Substitutions in an antibody Fv directed at translation initiation factor IF-1

The target is translation initiation factor IF-1 from the Patescibacteria group, possibly a single domain of it: MLNNNDNLIIVGEVMENLPNTMFRVKIGDSQNTVLCYLSGKMRKHFIKIIPGDKVKIEITPYDKYRGRIIYRM

The starting Fv, with its heavy chain (HC) and light chain (LC) each numbered sequentially, is: VH: QVQLQQPGADLVRPGVSVKLSCKASGYTSSLTLFNWVKQRPGQGLEWIGMILFSEPIFRLSQKFKDKATLTVDKSSSTAYMQLSSPTSEDSAVYYCARSELFDLAFRYWGQGTLVTVSA VL: DIVLTQSPASLTVSLGQRATISCRASKSVLRRGKNWLEWYQQKPGQPPKLLIYRASNLDSGIPARFSGSGSRTDFTLTINPVEADDVATYYCQQTRQSPFTFGGGTKLEIK

The predicted pose of the binder on its target:
């Protein structure tokens, strides 16, 4: 899954819902947040995300500003 | 101050797996990457792989997929690399080096462990 | 894999002169607007030391006489003026994609 773009799948915590179905997700120890959007699969299944949810996000080392939520834990 | 501590040398019998350690002192964030680099005597540098401190997420060079196993002990801030079935081709200095998830330059390096596989 | 070819393999310069080391990548290392190429210095018996990250950014504590330039596939490390402390082997590395490959190295000597 990750060799194509060197993407990583990590666990984060949703801190805030934002307009246009975007989410601020905390990764790592404290202050690192990434702006995230839902995967197409999650949008297709109308998955609801609220602050406090633990999520798996797909991120790339090459873009610290955006990630993709692929799973609600 | 970030420092990476590695044992200076390890003498290894052929075929007996060896586990190299790399202990980080100072602050280690959940986004820290531990990289492993091989250098045979008088030769260049060869990247083996990396592992994320916070999760057992790793990447290995294809060349090393059946040779190296990367692990982390979070409680001791120690990264490990196990070399399976060592041969004389595995005799080298093995460095650990630290980068960060979003800044991939290897900014901190251990002093390296000289692994010698005896005949 | 991205192959990095350094030239020359060995370089001898006089103190105070300019040294220029080339690194060529088999594929572009440009990704998300940045060139993911690093330069390291290695002295005998020591680990490598980071000099330049992302092609042109001088790492903290590295003297300004070191500089990096280039983009995509062609990169240069320049040392000007060369000092006695610069006797070492220099490596480029790409971090654009795994595996993070290194160049073959360039050995710098002083007359």
């Amino acid at each position: 899954m990750l060799n194509n773009n060197d993407n990583l799948i990590i666990v984060g915590e949703v801190m805030e819902n934002l307009p246009n179905t975007m989410f601020r997700v905390k990764i790592g120890d404290s202050q690192n947040t990434v702006l995230c959007y839902l995967s197409g699969k999650m949008r297709k299944h109308f998955i609801k995300i609220i602050p406090g949810d633990k999520v798996k996000i797909e991120i790339t080392p090459y873009d610290k500003y955006r990630g993709r939520i692929i799973y609600r834990m | 101050q970030v420092q990476l501590q590695q044992p200076g040398a390890d003498l290894v019998r052929p075929g007996v797996s060896v586990k190299l350690s790399c202990k980080a002192s100072g602050y280690t964030s959940s986004l820290t990457l531990f990289n492993w680099v091989k250098q045979r005597p008088g030769q260049g540098l060869e990247w083996i792989g990396m592992i994320l401190f916070s999760e057992p997420i790793f990447r290995l060079s294809q060349k090393f997929k059946d040779k190296a196993t990367l692990t982390v002990d979070k409680s001791s801030s120690t990264a490990y690399m196990q070399l399976s079935s060592p041969t004389s081709e595995d005799s080298a200095v093995y460095y650990c080096a630290r980068s960060e998830l979003f800044d991939l330059a290897f900014r901190y390096w251990g002093q390296g462990t000289l692994v010698t596989v005896s005949a | 894999d991205i192959v990095l070819t350094q030239s020359p393999a060995s370089l001898t310069v006089s103190l105070g002169q300019r040294a220029t080391i080339s690194c060529r990548a088999s594929k572009s290392v440009l990704r998300r607007g940045k060139n993911w190429l690093e330069w390291y210095q290695q002295k005998p018996g020591q680990p490598p030391k980071l000099l330049i990250y992302r092609a042109s950014n001088l790492d903290s504590g590295i003297p300004a006489r070191f500089s990096g330039s280039g983009s995509r596939t062609d990169f240069t490390l320049t040392i000007n003026p060369v000092e006695a402390d610069d006797v070492a082997t220099y490596y480029c590395q790409q971090t654009r994609q795994s595996p993070f490959t290194f160049g073959g190295g360039t050995k710098l000597e002083i007359k």

All structures here are modeled, so every effect on binding is a prediction rather than a measurement.

1. HC S30Y/L101W leaves predicted binding about the same, and the starting Fv remains the parent sequence. In CDR-H3, HC L101 lies against target L8 and I59, and the larger tryptophan also reaches L2, N7, T60 and P61. In CDR-H1, HC Y30 adds contact with target I27 but gives up the serine's hydrogen bond to the D29 backbone. Gains and losses may offset each other, since the broader contact brings no net advantage.

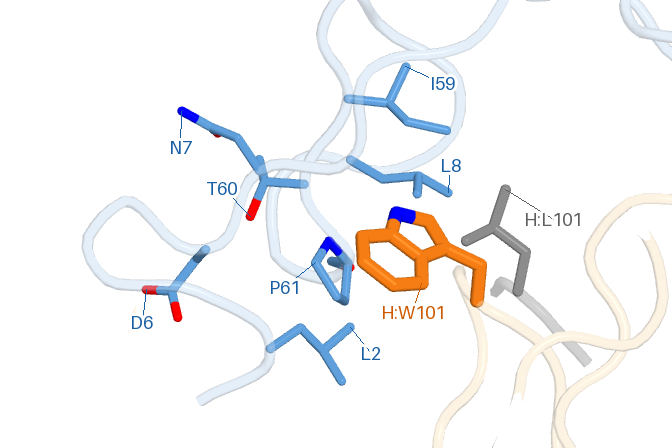
HC L101W, with the old side chain in gray, the new one in orange and target residues, including L8, I59 and P61, in blue. These views use one predicted model apiece and draw its polar contacts as dashes; the text goes by what most predictions agree on, which may be fewer bonds.

2. LC R31S/S98G is strongly disfavored by the calculation. In the parent sequence, LC R31 of CDR-L1 forms a salt bridge with target D6 and rests against Y62, whereas LC S98 of CDR-L3 only grazes target D6. The variant cannot be placed reliably on the target, so its contacts are unknown. Losing the arginine's charge and reach is a plausible cause, although glycine may also loosen CDR-L3.

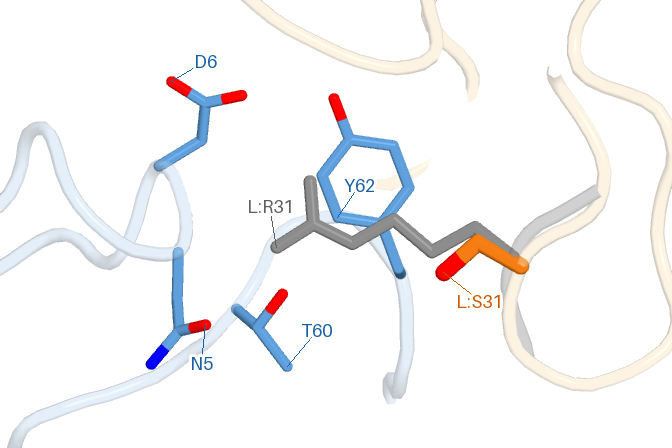
LC R31S, superimposed on the parent's pose, near target N5, D6, T60 and Y62.

3. HC F102Y/L104P is predicted to weaken binding greatly. Both original CDR-H3 side chains lie on the target, HC F102 against I27, I59, P61, D63 and K64, and HC L104 against P61 and Y62. The variant yields no dependable binding geometry. Tyrosine adds a hydroxyl that must be accommodated, and proline shortens the side chain's reach while constraining the backbone, but this pair alone cannot separate the two effects.

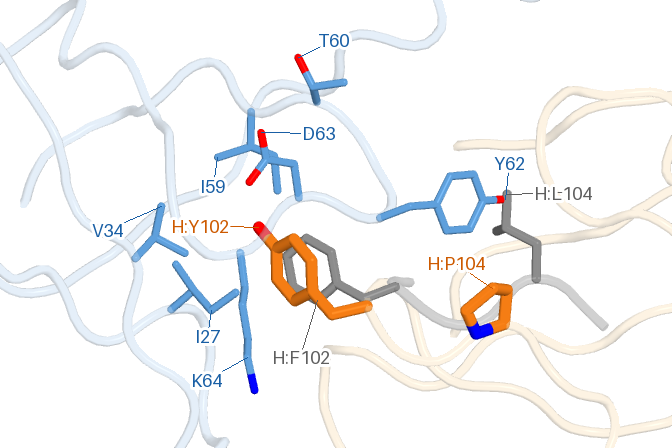
HC F102Y/L104P with target residues including I59, Y62, D63 and K64.

4. HC E55Q/LC K34E is predicted to strengthen binding and becomes the parent sequence. In CDR-H2, HC E55 scarcely meets target V11, whereas glutamine settles against the strand residues I10 and V11 and hydrogen-bonds to the V11 backbone. A neutral amide plausibly suits this nonpolar patch better than a carboxylate, and it can donate a hydrogen bond. LC position 34 makes no persistent target contact with either side chain. The contacts therefore point toward HC Q55, although a longer-range effect of the charge reversal cannot be excluded.

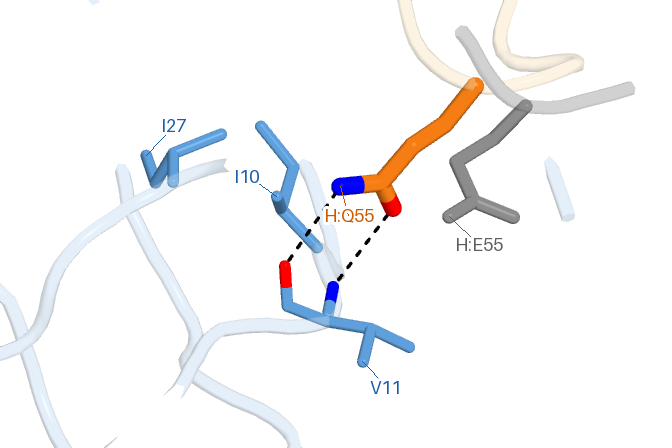
HC E55Q beside target I10, V11 and I27.

5. HC S30N is disfavored by the calculation. The serine contacts target I27 and G28 and hydrogen-bonds to D29, including its backbone. Asparagine bonds to the target's I27 backbone, D29 and S30, but loses the G28 contact and the D29 backbone bond, while HC F102 parts from target I59. The longer side chain may shift the fit against this loop in a way that its new hydrogen bonds do not repay.

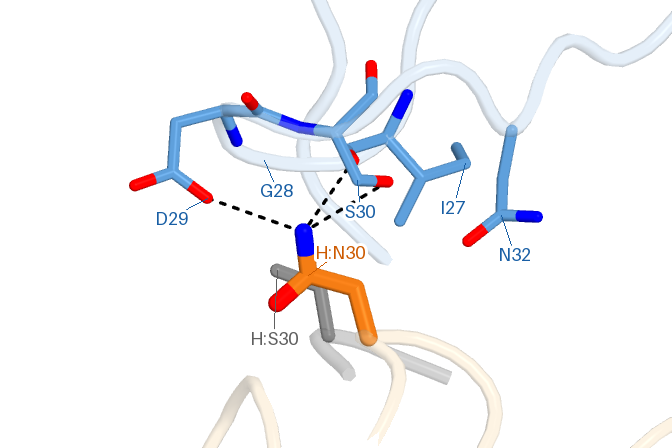
HC S30N alongside target I27, G28, D29, S30 and N32.

6. HC F58I/LC R32N is neither favored nor disfavored, and the parent sequence stands. In CDR-L1, asparagine trades the salt bridge between LC R32 and target D63 for a hydrogen bond to the Y62 backbone, while still lying against Y62. In CDR-H2, isoleucine loses most of the phenylalanine's contact with target L2. The D63 salt bridge thus appears replaceable, at least when another polar contact takes its place.

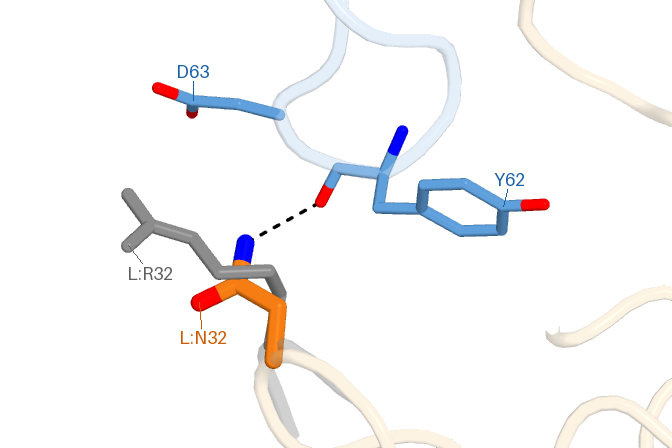
LC R32N next to target Y62 and D63.

7. LC R96Y has essentially no effect on predicted binding and is not retained. Arginine and tyrosine at this CDR-L3 position both hydrogen-bond to target Y62 through their own backbone. A main-chain interaction can survive a considerable change in charge and shape, which probably explains the tolerance.

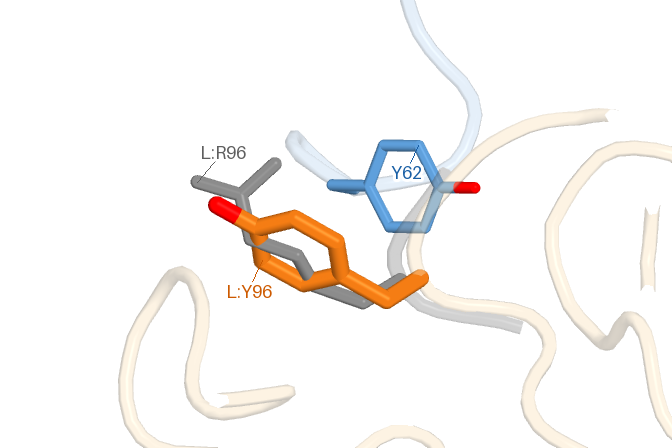
LC R96Y with target Y62.

8. With HC L31I/S54F, predicted binding stays level with the parent sequence, which is kept. HC S54 only brushes target I27, whereas phenylalanine extends from CDR-H2 across I10, I27 and G28. At HC position 31, isoleucine preserves contact with target I27 but exchanges S30 and Y65 for N32. As in the first variant, added aromatic contact accompanies no overall gain, and the contacts do not show why.

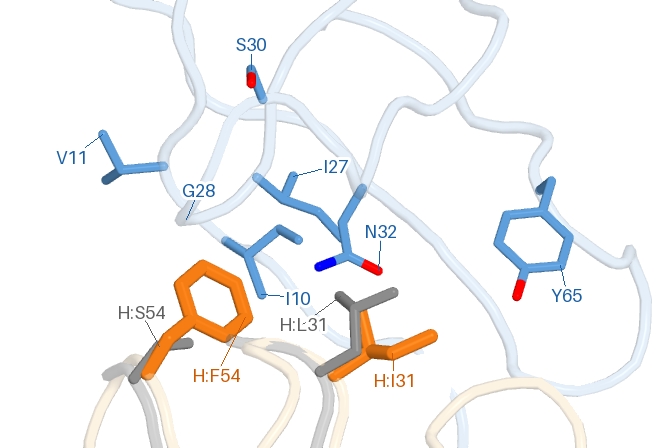
HC L31I/S54F among target residues including I10, I27, G28 and N32.

9. HC L104P/LC R96G is predicted to weaken binding. Proline loses the leucine's hold on target P61 and Y62, and the backbone hydrogen bonds from LC positions 95 and 96 to Y62 both disappear. LC R31 also loses its salt bridge to target D6, and a new one between LC E34 and target K64 does not rescue the variant. Both variants containing HC P104 are disfavored, which casts suspicion on proline, but neither isolates it, and a flexible glycine could also unsettle CDR-L3.

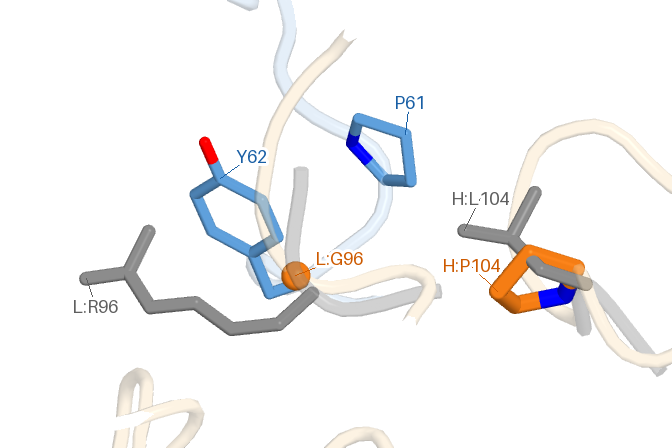
HC L104P/LC R96G near target P61 and Y62.

10. The calculation disfavors HC Q55V. Valine still touches target I10, but loses both the contact with V11 and the hydrogen bond to its backbone. This single substitution supports the inference that nonpolar character is insufficient here, and that glutamine's length and amide group let it engage the target strand more fully.

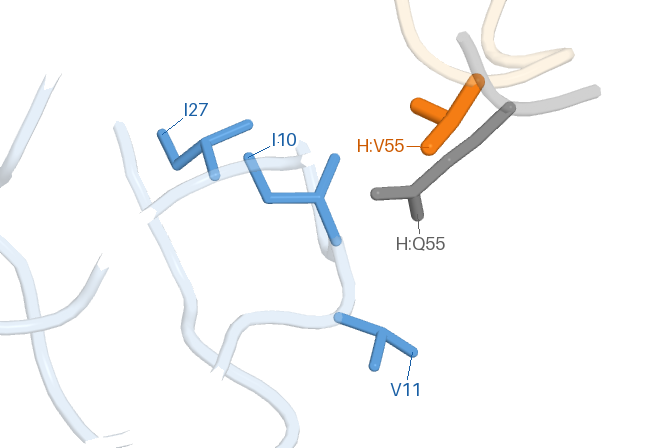
HC Q55V beside target I10, V11 and I27.

11. LC T95V is neutral in the calculation and is not carried forward. Valine has much the same shape as threonine, with a methyl group replacing the hydroxyl. The hydrogen bond to target Y62 comes from the binder's backbone and persists, so the hydroxyl appears dispensable.

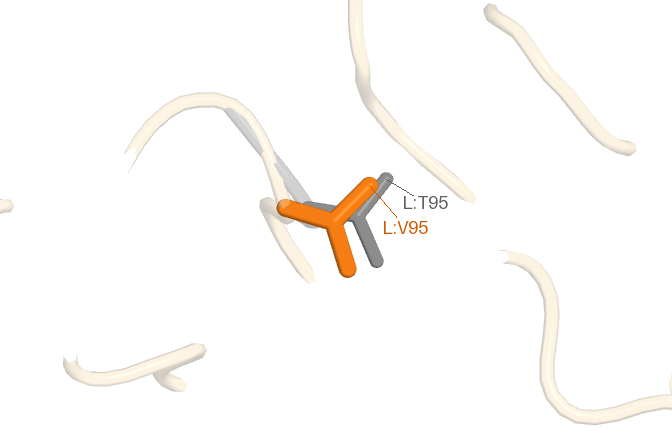
LC T95V, with no target residue close enough to be drawn.

12. LC F100M leaves predicted binding largely unchanged, so the parent sequence stays. This CDR-L3 phenylalanine makes only glancing contact with target Y62, and methionine makes no lasting contact at all. The position seems peripheral, with little to lose when the ring is removed.

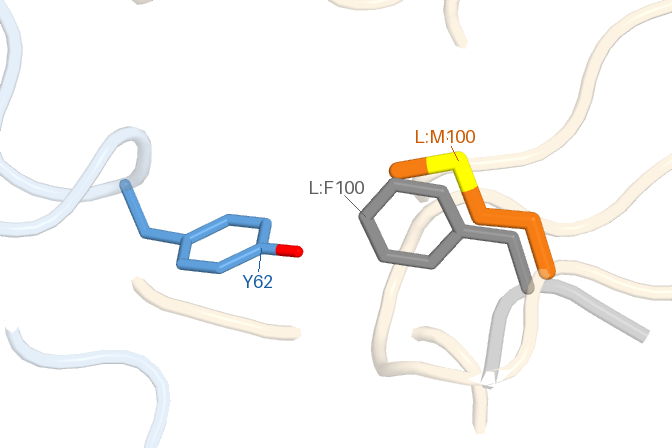
LC F100M near target Y62.

13. HC I57V is favored by the calculation and enters the parent sequence. Shorter by one carbon, this CDR-H2 side chain now rests on target L8 instead of I10. CDR-H1 also rearranges its contacts: HC S30 gains hydrogen bonds to target N32 and the I27 backbone while releasing G28 and the D29 backbone, and HC L31 moves from target S30 to N32. The smaller residue may let both loops seat more comfortably, although no single contact clearly accounts for the gain.

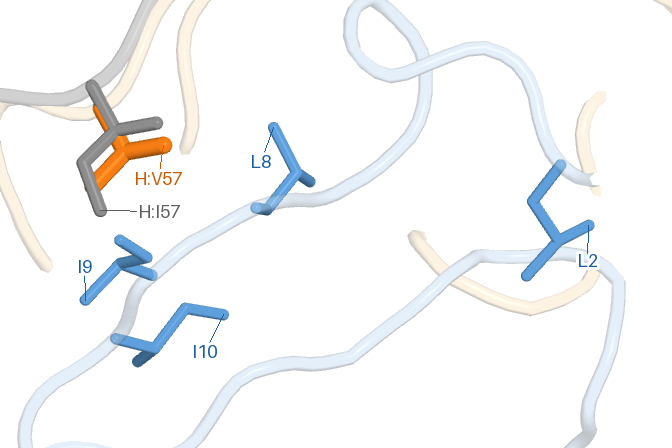
HC I57V with target L2, L8, I9 and I10.

14. HC Y27N/F102Y produces no appreciable change in predicted binding and is set aside. HC Y27 of CDR-H1 is only marginally in contact with target S30, so asparagine forfeits little. HC Y102 keeps the contacts with target P61, K64 and Y65, loses V34 and adds a hydrogen bond to the Y65 backbone. Its tolerance here adds to the suspicion of proline in the third variant, although the parent sequences differ.

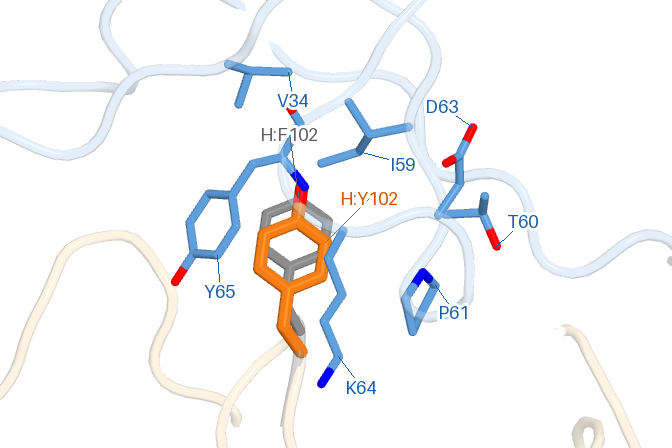
HC F102Y among target residues including V34, P61, K64 and Y65.

15. HC Y27N/LC T95L is predicted neither to strengthen nor to weaken binding, and is not adopted. HC N27 again has no stable partner on the target. LC L95 maintains the main-chain hydrogen bond to target Y62, as threonine and valine do, consistent with a position that contributes mainly through its backbone.

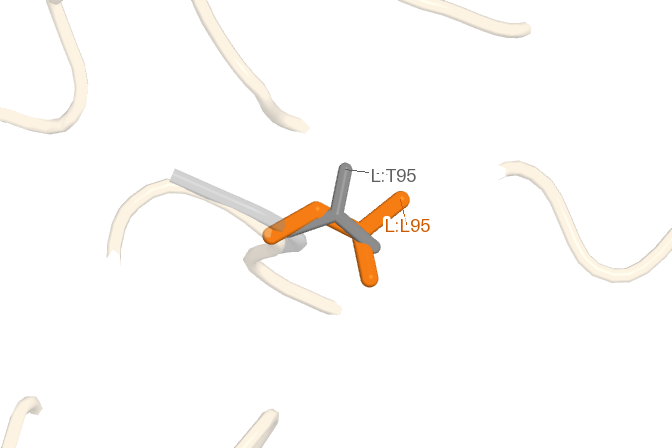
LC T95L, with no target residue near enough to appear.

The best design carries HC E55Q/HC I57V/LC K34E and is predicted to bind far more strongly than the starting Fv: VH: QVQLQQPGADLVRPGVSVKLSCKASGYTSSLTLFNWVKQRPGQGLEWIGMILFSQPVFRLSQKFKDKATLTVDKSSSTAYMQLSSPTSEDSAVYYCARSELFDLAFRYWGQGTLVTVSA VL: DIVLTQSPASLTVSLGQRATISCRASKSVLRRGENWLEWYQQKPGQPPKLLIYRASNLDSGIPARFSGSGSRTDFTLTINPVEADDVATYYCQQTRQSPFTFGGGTKLEIK

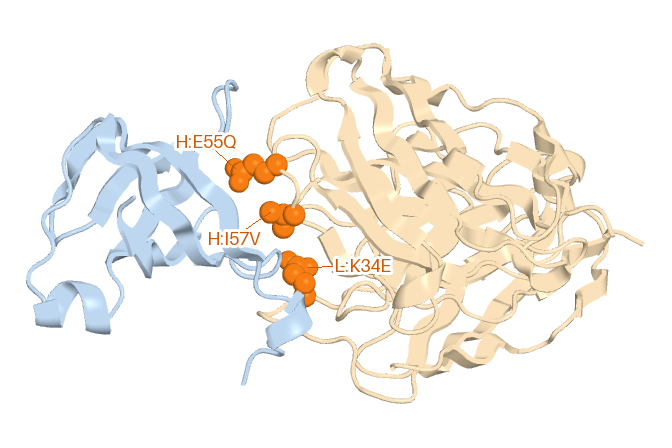
The final complex, with the target in pale blue, the binder in pale orange and the side chains of HC Q55, HC V57 and LC E34 as orange spheres.

Taken together, the predictions favor a binder that encloses the target loop from P61 to Y65. HC position 102 suits an aromatic ring, either phenylalanine or tyrosine, while HC L104 and LC W36 supply nonpolar surface against target Y62 and HC L101 covers the nearby I59. A long, positive side chain at LC position 31, paired with target D6, appears worth preserving, whereas the salt bridge from LC R32 seems replaceable. LC positions 95 and 96 engage target Y62 through their backbone and accept each of the single substitutions examined.

Along the target strand from L8 to V11, the calculation favors glutamine at HC position 55 and a compact valine at HC position 57, with HC R59 bonding to the backbone of target N5 and N7. Against the target loop from I27 to N32, it prefers serine to asparagine at HC position 30, next to an aliphatic residue at HC position 31. Variants with added aromatic bulk offer no predicted benefit. The predictions argue against replacing the HC Q55 amide with valine and, with the caution due to paired substitutions, against removing LC R31, placing proline at HC position 104 or introducing glycine at LC position 96 or 98.